# Substitutions in an antibody Fv against a staphylococcal YpoC-like protein

Target, a YpoC-like domain-containing protein from Staphylococcus: MPYVQKRKLKSKEAHALLDQYWSAIEQFFKQCNHIEEKALSNLSEDTLDTLPVVPMNFKERYDYILQRKYHFMGFKQMQTMKNELIKMNAAYLIRTKHQQKRS

Starting antibody Fv: VH: QVQLQQSGPRLVRPSQTLSLTCAISGDSVSSTSALWSWIRQSPSRGLEWLGRTAYMDIFFNYYAVSVKSRITVNPDTSRNQFTLQLNSVTPEDTALYYCAREALYGGRPTEIDYWGQGTLVTVSS VL: QSALTQPASVSGSPGQSITISCTGTSSNVRILYYVSWYQQHPDKAPKVLLYDVSKRASGVSSRFSGSKSGNTASLTISGLQAEDQADYHCSSYLRSSRWVFGGGTKLTVL

Backbone model:
């Protein structure tokens, strides 16, 4: 996939799509956790520990993605993290709903 | 059944590197349903999780802040094992060291379900 | 300075129920979200009893149960037996991807 980018215009278009894809994942993380932090790499361990929806090894995987944003393994990690966020957020919402009903 | 077998020296001099190996049987160090960690136990600090390696498309490592500057956990897929290296040890690193498996379910570790036999490492001059 | 606090020791007689507490020491309301409990006999590695506060690990007797209220998780052992004499550790998985442990509790069966 990476070395198939032989035309600059299609490569630029692919990068723009990857930027949009990753930005959507970042926005979803912020929405799940009700935060407005502009740079998620700035989240401390203590702050992460207070958030309801955090993928495993988040900081290391986040940094990996940023360094490999336009490479296949970076994109694959984006997909994996997106799927985890969806599942974890769904579980969190279900748990929160049950706690409200028991009060 | 998963079994974890530890090996490595029991006596290490101050300023040297502590190195331990954990051999896995009944599972794979590259399993997508498990994480591989080191935990130590001492009378003064109790159980202390040190760090892990985990296969998540590639191997990612995560380390406790107390040892982060000195620790490395290395997976070895060809030997189905993982190692602990702890640099610049002091007598405060004297402890019973365990390798362990963290069970991965629902996108996160749920428990530490298999432990090695333990290796008492003494750091002394 | 542990993020989780346990009593140093508890005791009980055979047949009684005992409870071991695990209290979060930080303002993090989610510190007890993923609590697990481990039993450790002398000269043995820890063995998991409970995870996710109240779920029993495979092969663990129903005499072991877990609960959480406020900032305290609890392990309850009913029908206490001599073989329950051991150290008990609580632990929590934190969302930064680390585990923290309580200081451990020595259970003596009299």
């Amino acid at each position: 996939m990476p070395y198939v980018q032989k035309r600059k215009l299609k490569s630029k278009e692919a990068h723009a799509l990857l930027d949009q894809y990753w930005s959507a994942i970042e926005q979803f993380f912020k929405q799940c956790n009700h935060i407005e932090e502009k740079a998620l790499s700035n989240l401390s361990e203590d702050t992460l520990d207070t958030l309801p929806v955090v993928p495993m090894n988040f900081k290391e995987r986040y940094d990996y993605i940023l360094q490999r944003k336009y490479h296949f393994m970076g994109f694959k990690q984006m997909q994996t993290m997106k799927n985890e966020l969806i599942k974890m957020n769904a579980a969190y919402l279900i748990r929160t709903k049950h706690q409200q009903k028991r009060s | 059944q998963v079994q974890l077998q530890q090996s490595g020296p029991r006596l290490v001099r101050p300023s040297q590197t502590l190195s331990l190996t954990c051999a896995i049987s009944g599972d794979s160090v590259s399993s997508t349903s498990a994480l591989w960690s080191w935990i130590r136990q001492s009378p003064s600090r109790g159980l202390e999780w040190l760090g892990r390696t985990a296969y998540m498309d590639i191997f990612f490592n995560y380390y406790a802040v107390s040892v982060k500057s000195r620790i490395t956990v290395n997976p070895d897929t060809s030997r189905n094992q993982f190692t602990l290296q702890l640099n610049s040890v002091t007598p405060e690193d004297t402890a019973l060291y365990y390798c362990a498996r963290e069970a991965l379910y629902g996108g996160r570790p749920t428990e530490i379900d298999y432990w090695g036999q333990g290796t008492l490492v003494t750091v002394s001059s | 300075q542990s993020a989780l606090t346990q009593p140093a020791s508890v005791s009980g007689s055979p047949g009684q129920s005992i409870t071991i507490s695990c209290t979060g020491t930080s303002s993090n309301v989610r510190i007890l979200y993923y609590v697990s409990w481990y039993q450790q006999h002398p000269d043995k590695a820890p063995k998991v009893l409970l995870y996710d506060v109240s779920k029993r690990a495979s092969g663990v007797s129903s005499r072991f149960s877990g609960s959480k209220s406020g900032n305290t998780a609890s392990l309850t052992i009913s029908g206490l037996q001599a073989e329950d004499q051991a150290d008990y550790h609580c632990s929590s998985y934190l969302r930064s991807s680390r585990w923290v442990f309580g200081g451990g509790t020595k259970l003596t069966v009299l």

The site spans several target helices and a loop from Leu51 to Asn57. VH faces target Met56, Asn57 and the helical surface around Arg61, Tyr64 and Gln77. VL meets the target's acidic Glu45 and Asp49, the loop and Arg95.

Numbering is sequential along each chain, and antibody residues are marked VH or VL. All structures and outcomes come from computation, not experiment. Each mutant is built from and compared with the incumbent, the best design so far.

## 1. VH Phe60 to Gln

Does VH Phe60 to Gln enhance binding?

Prediction: No, binding is greatly diminished. This CDR-H2 ring rests against target Glu60, Arg61, Tyr64 and Gln77. The mutant cannot be placed reliably, but a flexible, polar glutamine probably cannot replace that broad packing surface.

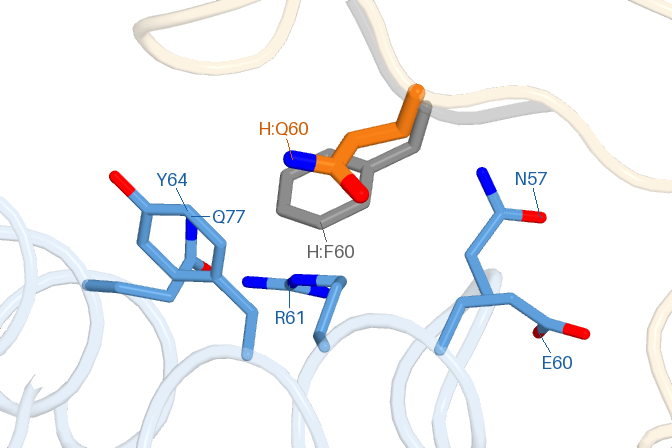
VH Phe60 (gray) to Gln (orange), overlaid on the incumbent's pose, with target Asn57, Glu60, Arg61, Tyr64 and Gln77 in blue. In every panel, a dashed line is a polar contact in that particular model; the text goes by what most predictions agree on, which may be fewer bonds.

## 2. VH Arg52 to Asn, VH Asn61 to Arg, VL Ser97 to Leu

Is this combination a gain or a loss for binding?

Prediction: Seemingly a large loss. In the incumbent, VH Arg52 hydrogen-bonds to target Asn57, VL Ser97 bonds to that residue's backbone, and VH Asn61 grazes target Glu60. The mutant has no dependable pose. Disrupting those bonds may matter, but no single substitution can be blamed.

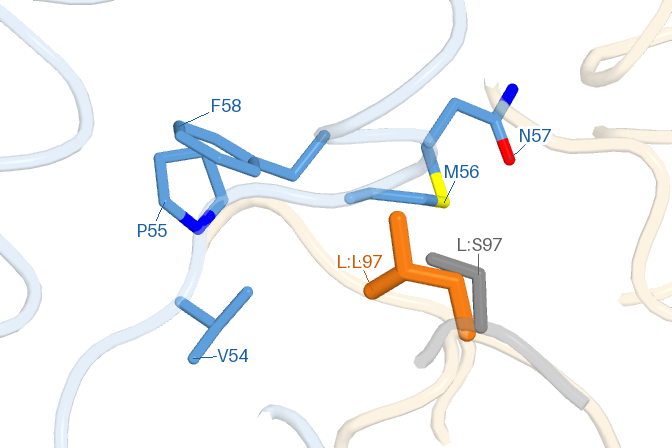
VL Ser97 to Leu, overlaid on the incumbent's pose, with target Val54, Pro55, Met56, Asn57 and Phe58.

## 3. VH Phe60 to Leu

Would you keep VH Phe60 to Leu or drop it?

Prediction: Drop it; binding suffers. Of the ring's packing partners, leucine retains only target Arg61. Hydrophobicity alone seems insufficient without the reach and flat face of phenylalanine.

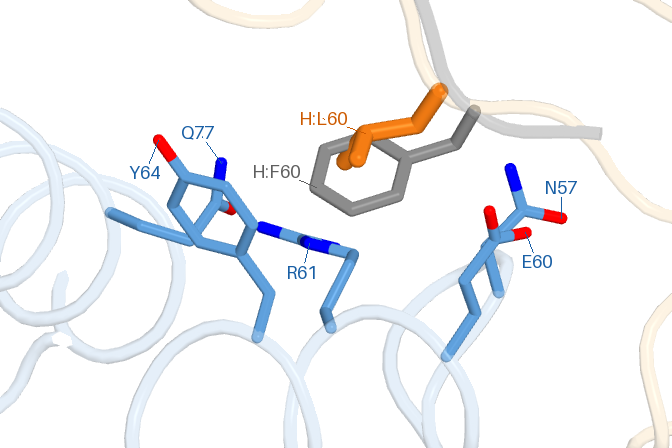
VH Phe60 to Leu, with target Asn57, Glu60, Arg61, Tyr64 and Gln77.

## 4. VH Phe60 to Val

Is binding enhanced by VH Phe60 to Val?

Prediction: No, it is sharply diminished. No trustworthy pose emerges. Short, branched valine is presumably unable to span the surface from target Glu60 to Gln77 as the ring does.

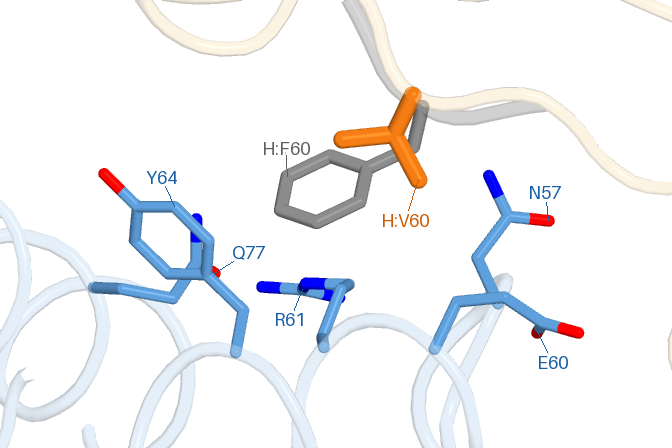
VH Phe60 to Val, overlaid on the incumbent's pose, with target Asn57, Glu60, Arg61, Tyr64 and Gln77.

## 5. VH Ile58 to Phe

In your view, is VH Ile58 to Phe a gain or a loss?

Prediction: Seemingly a loss. Both side chains lie against target Tyr64, while VL Tyr33 loses its hydrogen bond to target Arg95. Extra bulk in CDR-H2 may shift the fit without reaching any new partner.

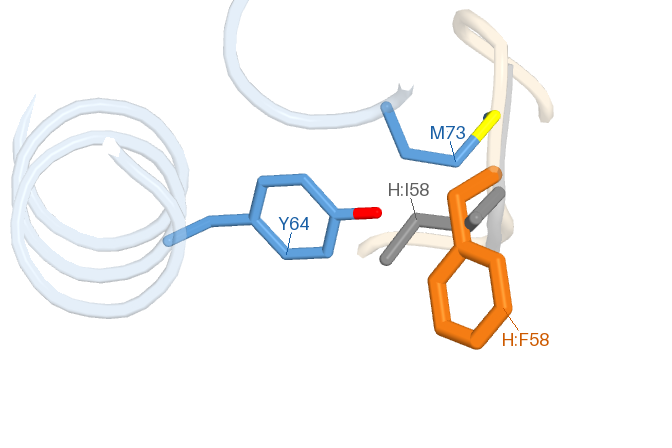
VH Ile58 to Phe, with target Tyr64 and Met73.

## 6. VH Gly106 to Leu

Would you keep or drop VH Gly106 to Leu?

Prediction: Keep it; binding improves, and this mutant becomes the incumbent. The CDR-H3 glycine has no consistent contact, whereas leucine brushes target Met88 and Ala91. Covering these nonpolar residues may help, although the contact is light and several polar VL contacts also rearrange.

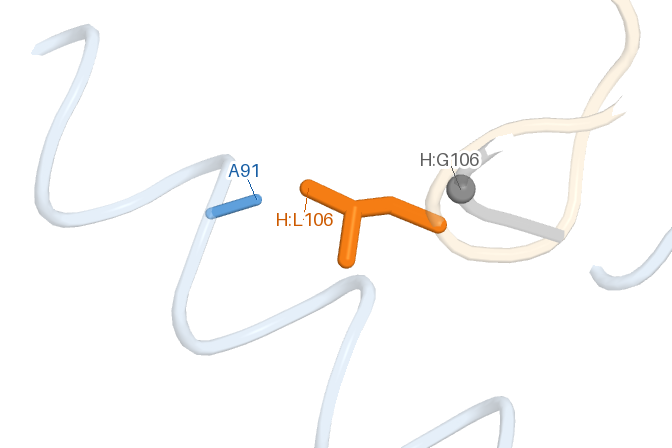
VH Gly106 to Leu, with target Ala91.

## 7. VH Ile58 to Thr

Does VH Ile58 to Thr enhance binding?

Prediction: No, binding is essentially unaltered, and the incumbent stays. Threonine, branched like isoleucine but smaller and more polar, still leans on target Tyr64. That contact apparently does not require a fully hydrophobic side chain.

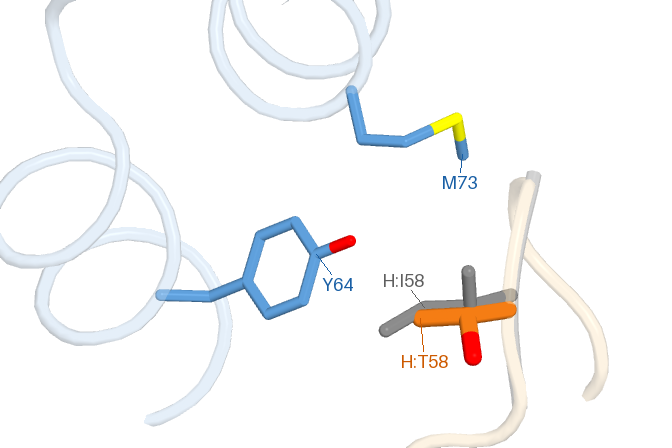
VH Ile58 to Thr, with target Tyr64 and Met73.

## 8. VH Val29 to Ile

Would you call VH Val29 to Ile a gain or a loss?

Prediction: Seemingly neither; a wash, so valine remains. Neither side chain engages the target steadily from this CDR-H1 position. VL Asn28 gains a hydrogen bond to the backbone of target Asp49, with no evident benefit.

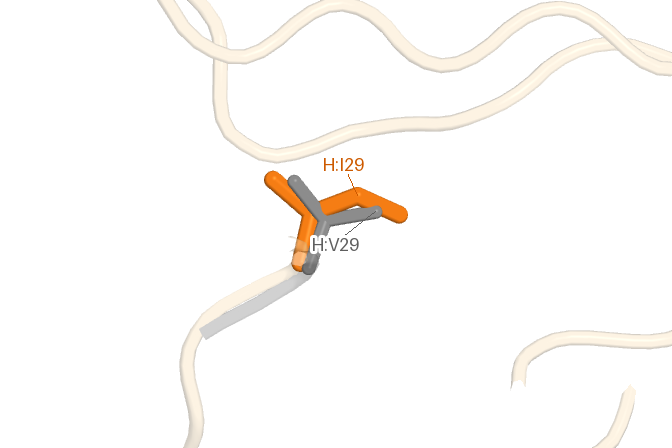
VH Val29 to Ile, with no target residue near enough to draw.

## 9. VH Leu104 to Val

Should VH Leu104 to Val be kept or dropped?

Prediction: Keep it; binding improves, giving a new incumbent. Leucine only skims target Met56 in the outgoing design, but valine packs against it, and VH Met56 gains contact with target Asn57. The shorter side chain may let CDR-H3 sit more snugly on the target loop.

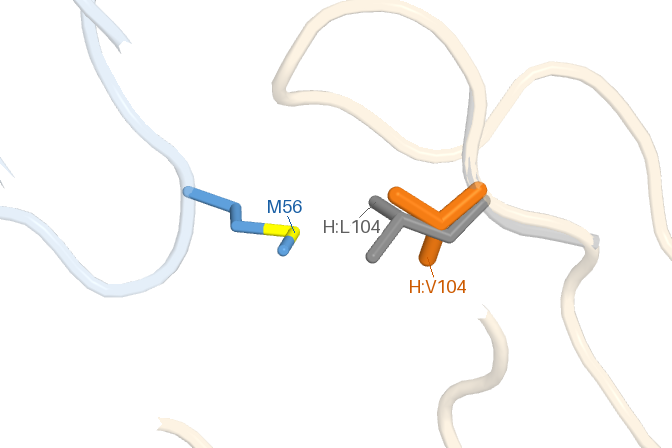
VH Leu104 to Val, with target Met56.

## 10. VH Ile58 to Thr, VH Arg108 to Val, VL Leu94 to Asp

Is binding enhanced by these substitutions together?

Prediction: No, it is diminished. VH Thr58 still meets target Tyr64. VH Arg108 grazes target Met56 and Met88, and valine only the latter. VL Asp94 gives up leucine's packing against target Asp49, plausibly through charge repulsion. Elsewhere, VH Arg52 loses its bond to target Asn57, and VH Val104 its packing against target Met56. The individual effects cannot be separated.

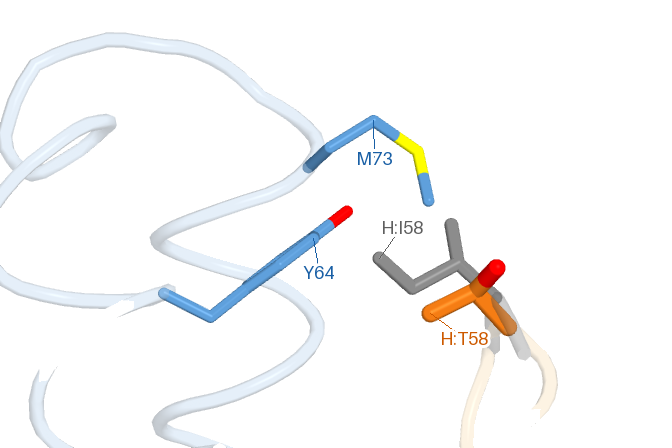
VH Ile58 to Thr, with target Tyr64 and Met73.

## 11. VH Ile58 to Thr, VL Tyr33 to Glu, VL Leu94 to Arg

Do these substitutions add up to a gain or a loss?

Prediction: Seemingly a gain, and all three pass into the incumbent. VL Glu33 replaces tyrosine's packing against target Arg95 with a salt bridge. VL Arg94 preserves the packing against target Asp49 and adds a salt bridge to it. VH Thr58 stays on target Tyr64 and is neutral alone in mutant 7, so the charge pairs are the likely cause, though neither is tested separately.

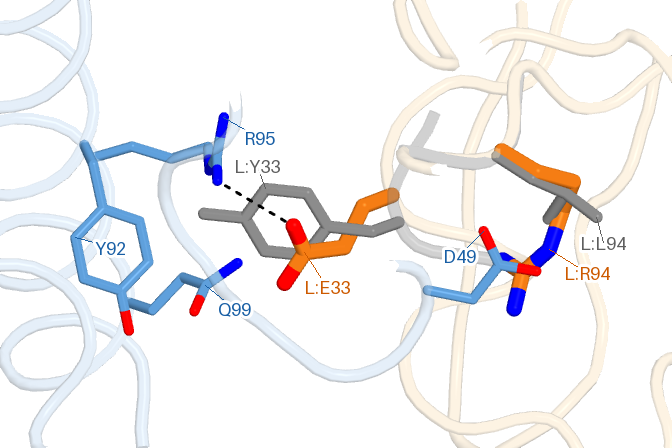
VL Tyr33 to Glu and VL Leu94 to Arg, with target Asp49, Tyr92, Arg95 and Gln99.

## 12. VH Leu35 to Ala

Would you keep VH Leu35 to Ala or drop it?

Prediction: Keep it; binding improves, and alanine joins the incumbent. Leucine presses against target Met56, which alanine hardly reaches. However, VH Arg52 now packs against that methionine, and the VH Phe60 backbone hydrogen-bonds to target Asn57. Trimming CDR-H1 may let its neighbours settle closer.

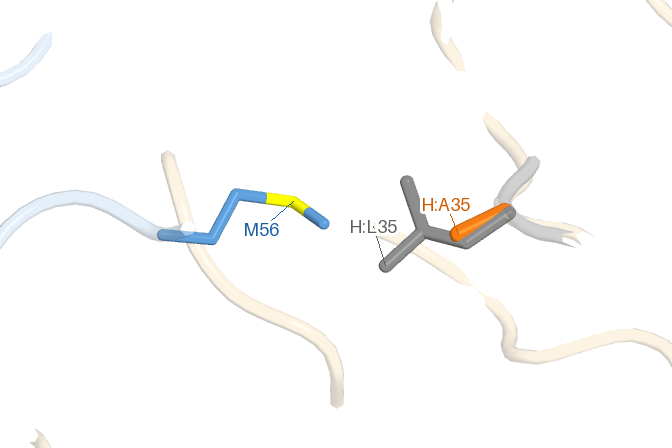
VH Leu35 to Ala, with target Met56.

## 13. VL Tyr34 to Gln

Does VL Tyr34 to Gln enhance binding?

Prediction: No, it is essentially unaltered, so tyrosine stays. The ring makes only glancing contact with target Pro52 and Arg95, and glutamine makes none that lasts. The position seems peripheral, even though VL Arg95 also loses some contact with the target loop.

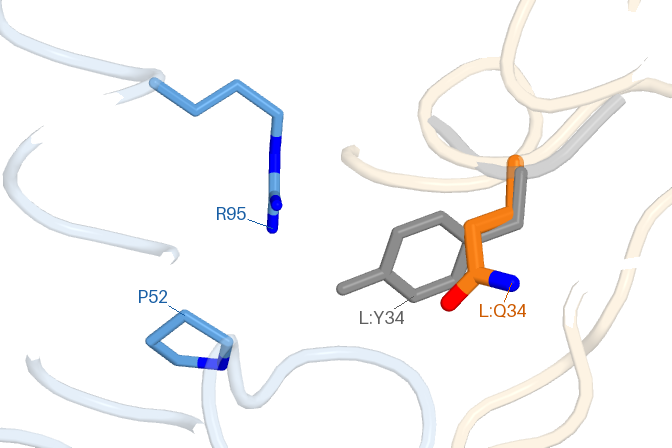
VL Tyr34 to Gln, with target Pro52 and Arg95.

## 14. VH Phe60 to Asp

Is VH Phe60 to Asp a gain or a loss, in your view?

Prediction: Seemingly a heavy loss. Aspartate keeps the backbone bond to target Asn57 and the packing against target Arg61, and hydrogen-bonds to target Gln77. The ring's other packing disappears, however, and VH Thr58 loses its hold on target Tyr64. A polar bond apparently cannot repay so much lost surface.

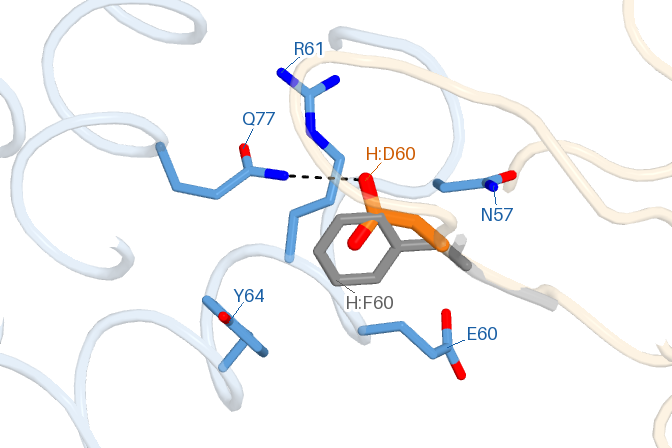
VH Phe60 to Asp, with target Asn57, Glu60, Arg61, Tyr64 and Gln77.

## 15. VH Met56 to Glu, VL Tyr34 to Trp, VL Ser96 to Lys

Would you keep this combination or drop it?

Prediction: Drop it; binding suffers. VH Glu56 loses methionine's packing against target Met56 and Asn57 and brings negative charge near target Glu84. VL Trp34 contacts target Arg95 more fully than tyrosine. VL Lys96 trades serine's hydrogen bonds to target Asp49 for packing there and a salt bridge with target Asp46, while VL Arg98 loses its bridge to target Asp49. Repulsion and lost bonds may outweigh the additions, but no substitution is isolated.

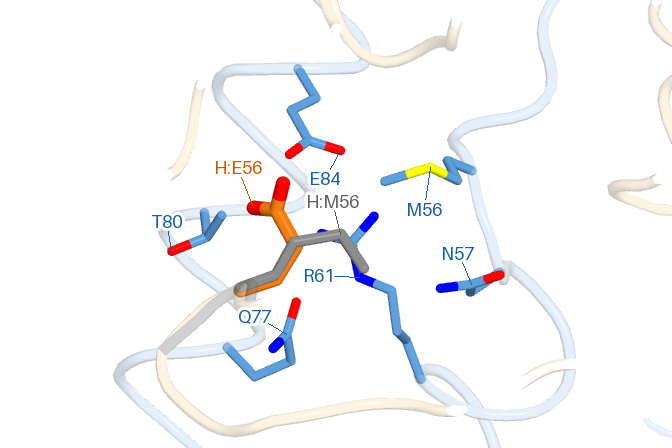
VH Met56 to Glu, with target Met56, Asn57, Arg61, Gln77, Thr80 and Glu84.

## 16. VH Leu106 to Ile

Is binding enhanced by VH Leu106 to Ile?

Prediction: No, it is essentially unaltered, and leucine remains. In the incumbent, leucine lies against target Lys87; isoleucine does too and adds target Met88. The two isomers seem to cover this helix about equally well.

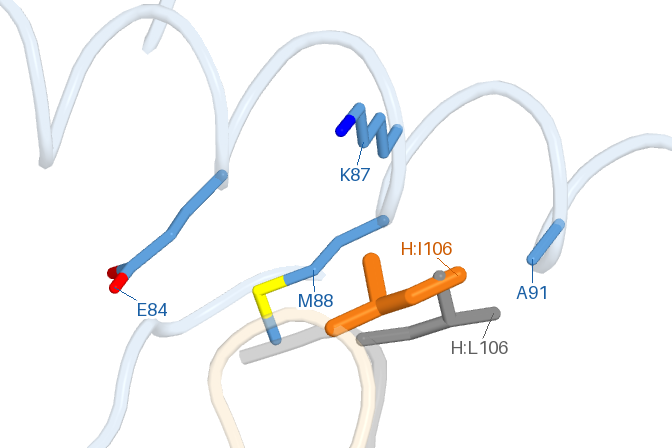
VH Leu106 to Ile, with target Glu84, Lys87, Met88 and Ala91.

## What this target wants

The best design overall is mutant 12: VH: QVQLQQSGPRLVRPSQTLSLTCAISGDSVSSTSAAWSWIRQSPSRGLEWLGRTAYMDTFFNYYAVSVKSRITVNPDTSRNQFTLQLNSVTPEDTALYYCAREAVYLGRPTEIDYWGQGTLVTVSS VL: QSALTQPASVSGSPGQSITISCTGTSSNVRILEYVSWYQQHPDKAPKVLLYDVSKRASGVSSRFSGSKSGNTASLTISGLQAEDQADYHCSSYRRSSRWVFGGGTKLTVL

It carries VH Leu35 to Ala, VH Ile58 to Thr, VH Leu104 to Val, VH Gly106 to Leu, VL Tyr33 to Glu and VL Leu94 to Arg. Its predicted binding is far better than the start's, and its interface is modelled with confidence.

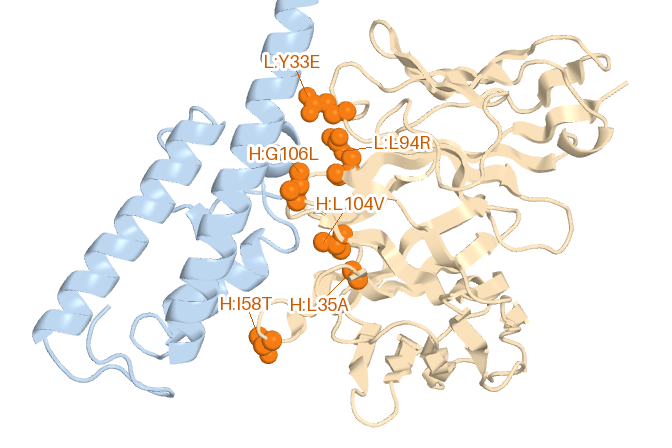
The final complex, with the target pale blue, the antibody pale orange and side chains that differ from the start as orange spheres.

The predictions favor phenylalanine at VH 60, spread across target Glu60, Arg61, Tyr64 and Gln77. Around target Met56 they favor compact nonpolar side chains, alanine at VH 35 and valine at VH 104. Leucine or isoleucine suits VH 106, and isoleucine or threonine suits VH 58.

In VL they favor complementary charges, judged as a pair: Glu33 opposite target Arg95, and Arg94 opposite target Asp49. Combined mutants also suggest preserving the hydrogen bonds from VH Arg52 and VL Ser97 to target Asn57, and from VL Ser96 to target Asp49.

The predictions disfavor smaller or polar replacements at VH 60 and phenylalanine at VH 58. More tentatively, they argue against acidic side chains at VL 94 and VH 56, where the target presents acids of its own.